A tyrosine, with a leucine and a phenylalanine for company, marked the site on this Tenascin-X-like protein from Theria. These side chains projected from β-strands, amid lysines, arginines and glutamines. The starting binder, a 73-residue minibinder, addressed them with its second and third helices.

Target: RVGPVSTVGVTAPKEEPPASPPLKPQLGELTVTDATHDSLSLFWNVPEGQFDHFLVQYKNGDGQPKAVRVPGHQDGVTISGLEPDHKYKMNLYGFHSGQRVGPVSTVGLTASEKDQEMTPAPTDLPTTAPKPPVKPHLGELAVTDATPESL

Starting binder: MSAEEYQDKLFKAIDEFAAENGDKPFDEAIDELMQKTQPLLSQLLKEAGDEAYEKVFEKFLDKLIEYAAKAKS

Every structure and outcome here came from computational prediction, and none from a laboratory measurement. All mutations were made in the binder, and each mutant was compared with the parent sequence, the best design up to that point.

## Mutant 1: F26L and Q38E

With F26L and Q38E, the binder was predicted to bind about equally well. In helix 2, F26 had rested against the target's H53 and F95, and leucine kept only F95. Glutamate lost the hydrogen bond from Q38 to the target's P65 backbone, having no donor to offer. Neither lost contact appeared essential, and the parent sequence was retained.

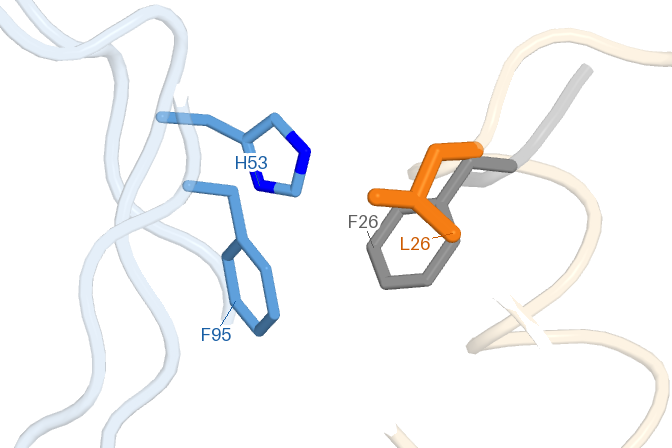
F26L beside the target's H53 and F95, with the old side chain gray, the new one orange and target residues blue. Dashes in these pictures mark polar contacts in a single prediction; a bond that most other predictions lack is treated as absent in the text.

## Mutant 2: F57R and E58R

Against the parent sequence, F57R with E58R lost heavily on predicted binding. In helix 3, F57 had covered the target's L55, Q57 and Y93, while E58 lay along Y93, R100 and P103. The mutant could not be placed reliably. Charge on a nonpolar patch and repulsion from the target's R100 were both plausible causes.

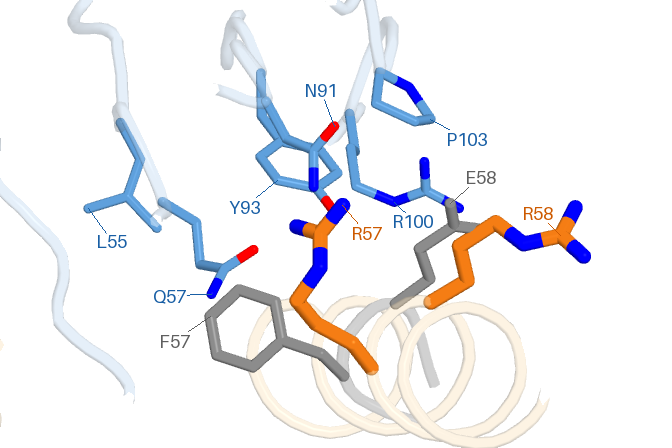
F57R and E58R laid onto the earlier pose, near the target's L55, Q57, N91, Y93, R100 and P103.

## Mutant 3: L45K

Under L45K, the modelled interface became weaker. L45, in helix 2, had leaned on the target's K59. The binder now adopted a different pose, with K45 hydrogen-bonded to the target's S97. Like charges at the original contact may have prompted the move.

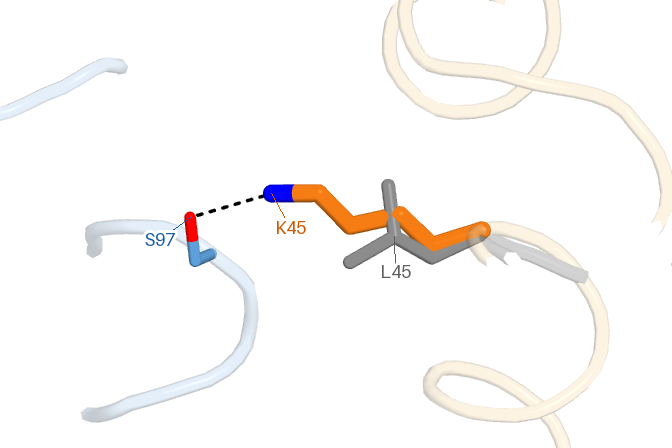
L45K and the target's S97, with the old binder laid onto the new pose.

## Mutant 4: I30Y

I30Y raised predicted binding above that of the parent sequence. Isoleucine, in helix 2, had touched the target's L55, whereas tyrosine lay against R69. An aromatic face suits the flat, charged end of arginine, which may have outweighed losing the binder's D31 salt bridge to R69 and its F26 contact with H53. This mutant became the parent sequence.

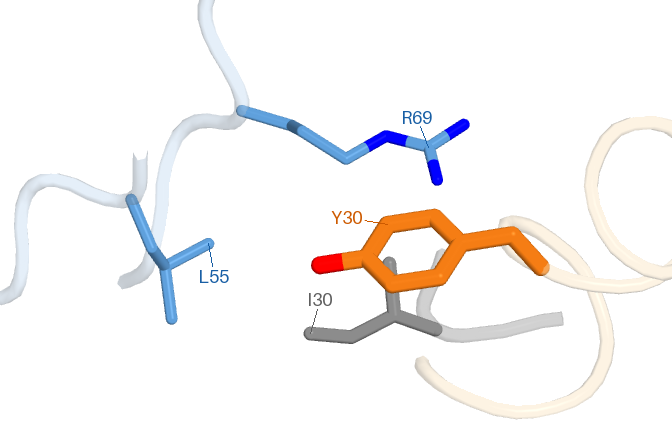
I30Y near the target's L55 and R69, with the old binder laid onto the new pose.

## Mutant 5: S42T and Y53F

Relative to the parent sequence, S42T and Y53F strengthened the computed association. S42 had hydrogen-bonded to the target's Q64, which threonine only grazed. In helix 3, F53 kept the tyrosine's contacts with the target's K59 and P65 and added Q57. Shedding the hydroxyl may have let the ring settle closer, although neither mutation was tested alone. Both were carried forward.

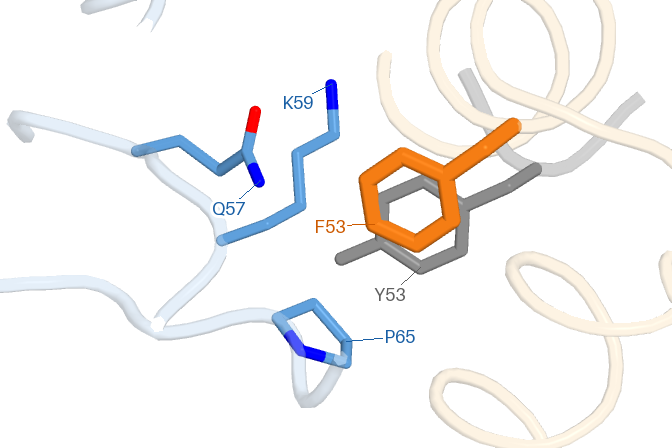
Y53F beside the target's Q57, K59 and P65.

## Mutant 6: L45E and L61W

With L45E and L61W, the binder was predicted to bind far worse. L45 had met the target's K59 and P65, and L61, in helix 3, had nestled among L55, Y93, F95 and R100. No dependable pose emerged. Tryptophan may have overfilled that space, or glutamate may have removed useful nonpolar contact.

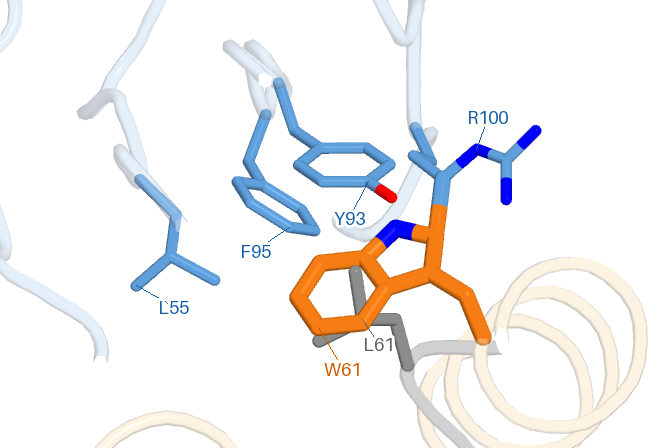
L61W among the target's L55, Y93, F95 and R100.

## Mutant 7: L61Q

Against the parent sequence, L61Q fell far behind on predicted binding. Again the complex could not be modelled with confidence. Glutamine is close to leucine in size, so the likely difficulty was polarity: an amide among the target's L55, Y93 and F95 would give up water with little compensation.

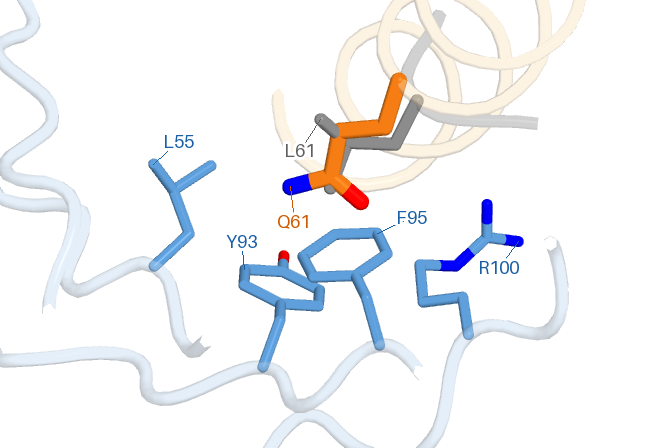
L61Q among the target's L55, Y93, F95 and R100.

## Mutant 8: L45Y

Under L45Y, the modelled interface grew stronger. Tyrosine kept leucine's contact with the target's K59 and exchanged P65 for the loop residue G63. The binder's D50 gained a salt bridge to K89, while its E58 left P103. A broad ring probably suited both the lysine's hydrocarbon stem and the exposed backbone of glycine. L45Y joined the parent sequence.

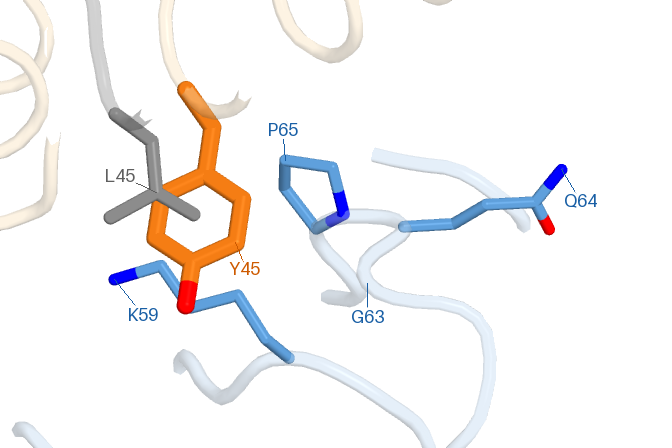
L45Y near the target's K59, G63, Q64 and P65.

## Mutant 9: Y30W and F53K

Y30W with F53K sent predicted binding sharply down. Tryptophan reached the target's L55 and A67 as well as R69, but K53 gave up the phenylalanine's contacts with Q57 and P65 and scarcely met K59. The pose shifted, and the binder's D27 and D50 lost their salt bridges to R69 and K59, respectively. Repulsion between the lysines was one possible cause, and tryptophan's bulk another.

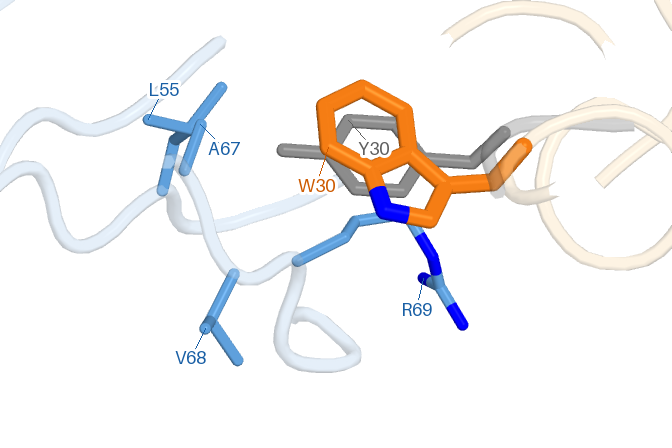
Y30W near the target's L55, A67, V68 and R69, with the old binder laid onto the new pose.

## Mutant 10: P39D

Relative to the parent sequence, P39D weakened the computed association. Neither residue at this helix 2 position made lasting contact with the target, and the only addition was the binder's K46 touching G63. The contacts did not explain the loss, though proline may have helped shape the helix.

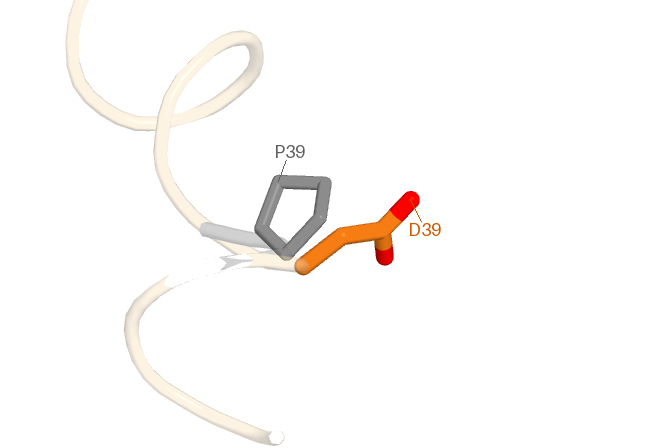
P39D, with no target residue close enough to be drawn.

## Mutant 11: L41Q

With L41Q, the binder was predicted to bind much less well. L41, in helix 2, had pressed against L151, the last residue of the target chain, whereas glutamine merely brushed P65. New contacts at binder positions 26, 27 and 30 did not compensate, suggesting that this spot needed a nonpolar side chain.

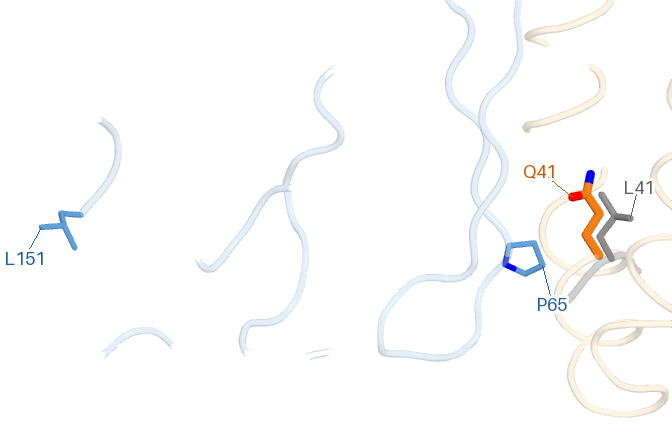
L41Q near the target's P65 and L151.

## Mutant 12: D27L and K46E

Against the parent sequence, D27L with K46E lost by a wide margin in predicted binding. L27 touched the target's H53 and R69 but could not replace aspartate's salt bridge to R69. K46 had only skimmed the target's D62 and G63, and glutamate made no stable contact. The missing bridge, or a new negative charge near D62, could have been responsible.

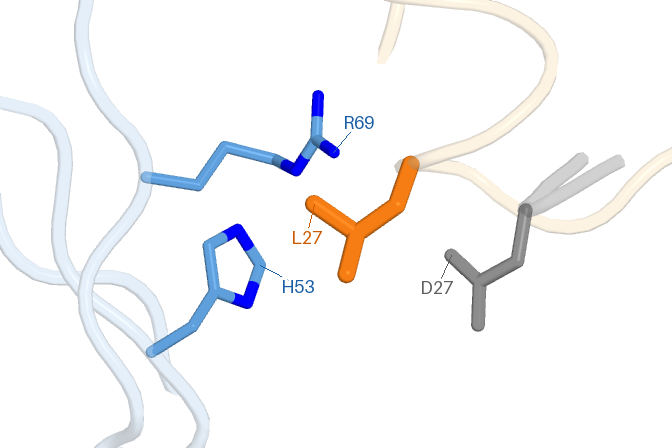
D27L near the target's H53 and R69, with the old binder laid onto the new pose.

## Mutant 13: Q35A

Under Q35A, the modelled interface was neither appreciably stronger nor weaker. Neither side chain engaged the target consistently, and alanine is readily accommodated in a helix. The parent sequence kept Q35.

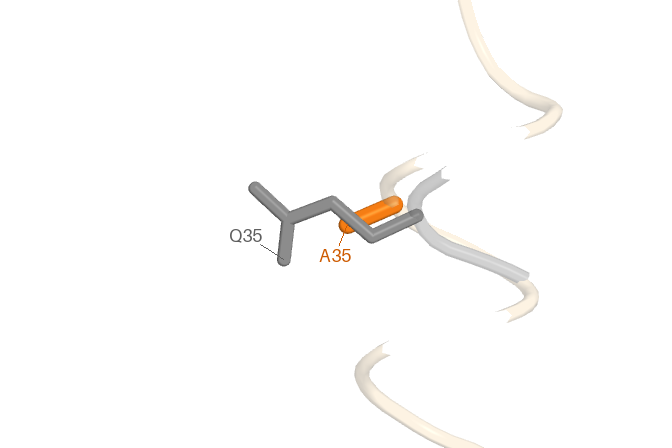
Q35A, with no target residue near enough to be shown.

## Mutant 14: M34K and D50E

M34K with D50E brought predicted binding far below that of the parent sequence. Lysine, in helix 2, abandoned methionine's contact with the target's L151. In helix 3, D50 had bridged the target's K59 and K89, but the longer glutamate held only K59. The binder's D27 salt bridge and its L61 contact with L55 also disappeared. Either mutation could have unsettled the fit.

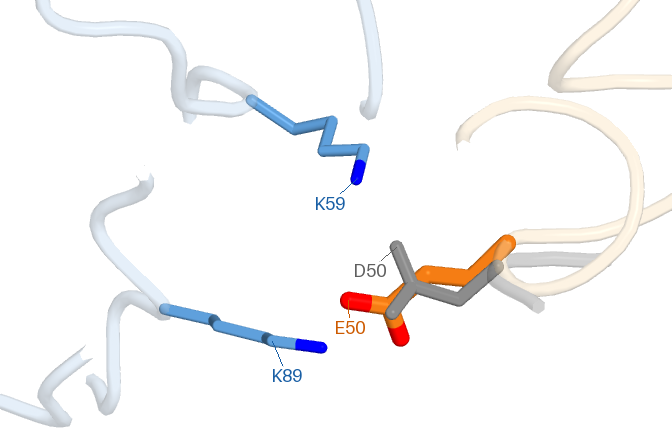
D50E beside the target's K59 and K89.

## Mutant 15: F53W and E58W

Relative to the parent sequence, F53W and E58W greatly weakened the computed association. F53 had fitted against the target's Q57, K59 and P65, and E58 against R100. With the tryptophans, no credible arrangement was found, perhaps because one or both rings were too large.

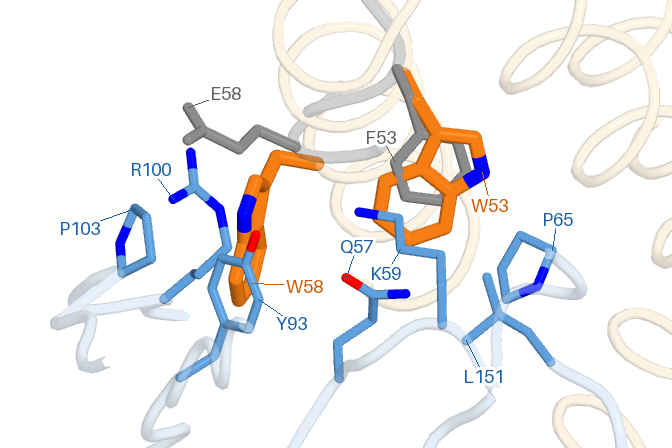
F53W and E58W laid onto the earlier pose, near the target's Q57, K59, P65, Y93, R100, P103 and L151.

## Mutant 16: L41Y and F57S

With L41Y and F57S, the binder was expected to bind far worse. Y41 met the target's P65 in place of L151. F57 had spanned the target's L55, Q57, Y93 and L151, while serine hardly reached Q57. The pose shifted, breaking the binder's D50 bridge to K89 and its E54 hydrogen bond to N91. Removing the ring probably left a void, though L41Y may have contributed.

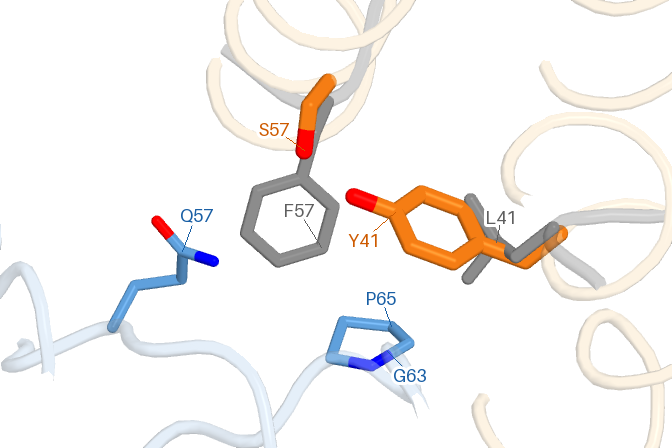
F57S and L41Y near the target's Q57, G63 and P65, with the old binder laid onto the new pose.

## Mutant 17: Y30L

Against the parent sequence, Y30L lost a great deal of predicted binding. Leucine left the target's R69 for L55, where the original isoleucine had sat, and the binder's L61 lost touch with L55. Added contacts from its F26 and D27 did not make up the difference. This supported the inference that the ring against arginine mattered.

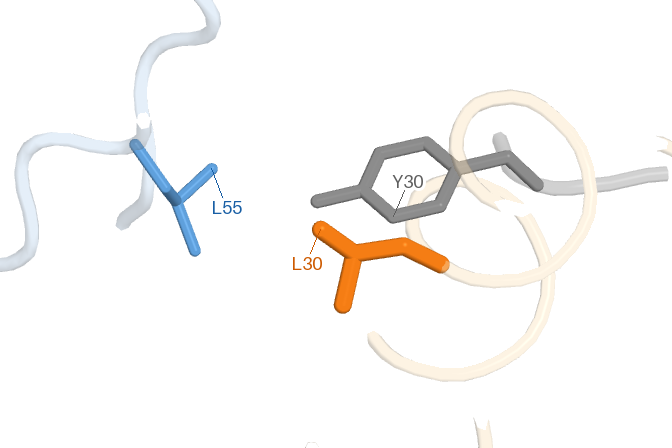
Y30L beside the target's L55, with the old binder laid onto the new pose.

## Mutant 18: Y30H and F57W

Under Y30H and F57W, the modelled interface became much weaker. The smaller, more polar histidine let go of the target's R69. W57 kept the target's L55, Q57 and Y93 but traded L151 for A67, and the binder's E58 gained a hydrogen bond to Y93. Aromatic character alone seemed insufficient at one or both positions.

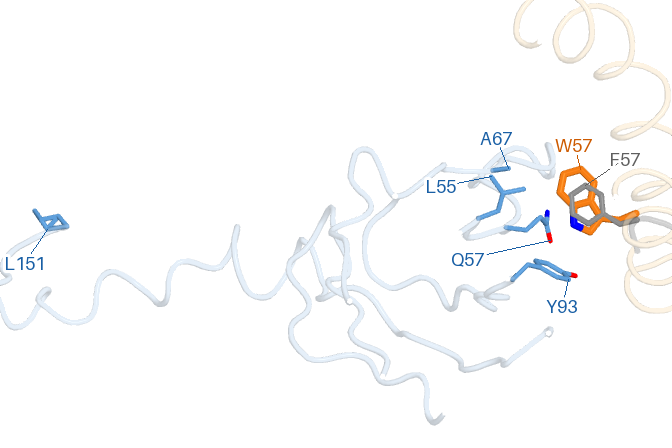
F57W among the target's L55, Q57, A67, Y93 and L151.

## Mutant 19: M34L

M34L lowered predicted binding markedly. Methionine had reached the target's L151, whereas leucine made only glancing contact with A67, and a restored salt bridge from the binder's D31 to R69 did not offset this. Since both side chains are nonpolar, methionine's length and flexibility probably made the difference.

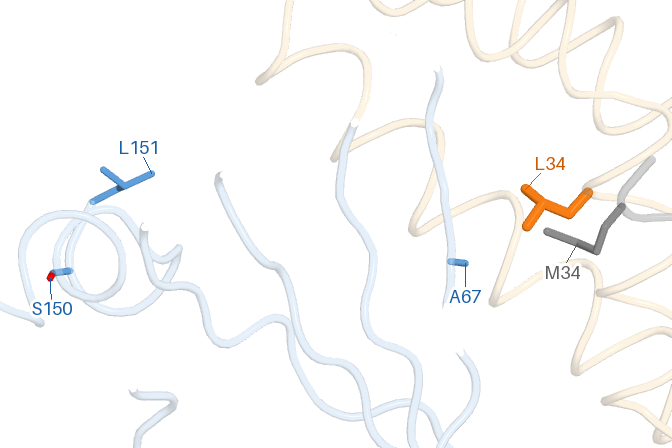
M34L near the target's A67, S150 and L151.

## What the target favored

The best design was mutant 8, carrying I30Y, S42T, L45Y and Y53F. Its interface was modelled with confidence, and it was predicted to bind far better than the starting binder.

Final binder: MSAEEYQDKLFKAIDEFAAENGDKPFDEAYDELMQKTQPLLTQLYKEAGDEAFEKVFEKFLDKLIEYAAKAKS

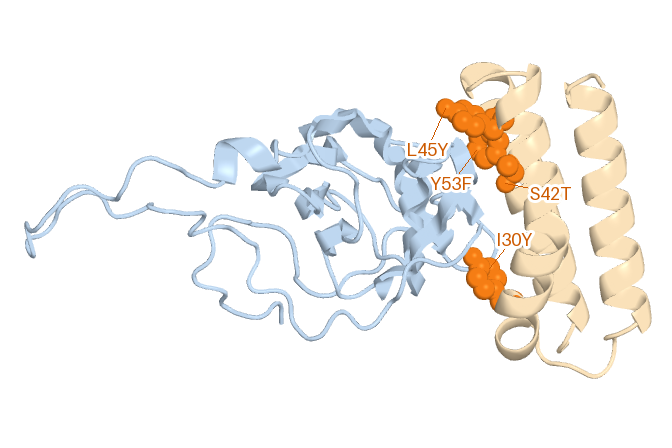
The final complex, with the target pale blue, the binder pale orange and the side chains that differ from the start as orange spheres.

The predictions favored a nonpolar center, with the binder's F57, L61 and I65 covering the target's L55, Y93 and F95. The evidence was clearest for L61, since F57 was only changed alongside other residues and I65 was never varied. Next to this center, flexible M34 and nonpolar L41 met the target's L151, a chain end that might sit differently in a longer protein.

Around the edge, the predictions favored aromatic rings against basic side chains: the binder's Y30 at R69, Y45 at K59 and G63, and, less certainly, F53 at Q57, K59 and P65. Acidic binder residues completed the modelled interface, with D27 paired to R69, D50 to K59 and K89, E54 to K89 and N91, and D62 to R100.

The changes to avoid, as predicted, were glutamine at binder positions 41 and 61, lysine at 45, leucine at 30 or 34, and aspartate at 39. Every mutant containing a new tryptophan also fared far worse, although each carried a second mutation. The predictions favored side chains matched to their partners in shape and polarity over those that merely added bulk.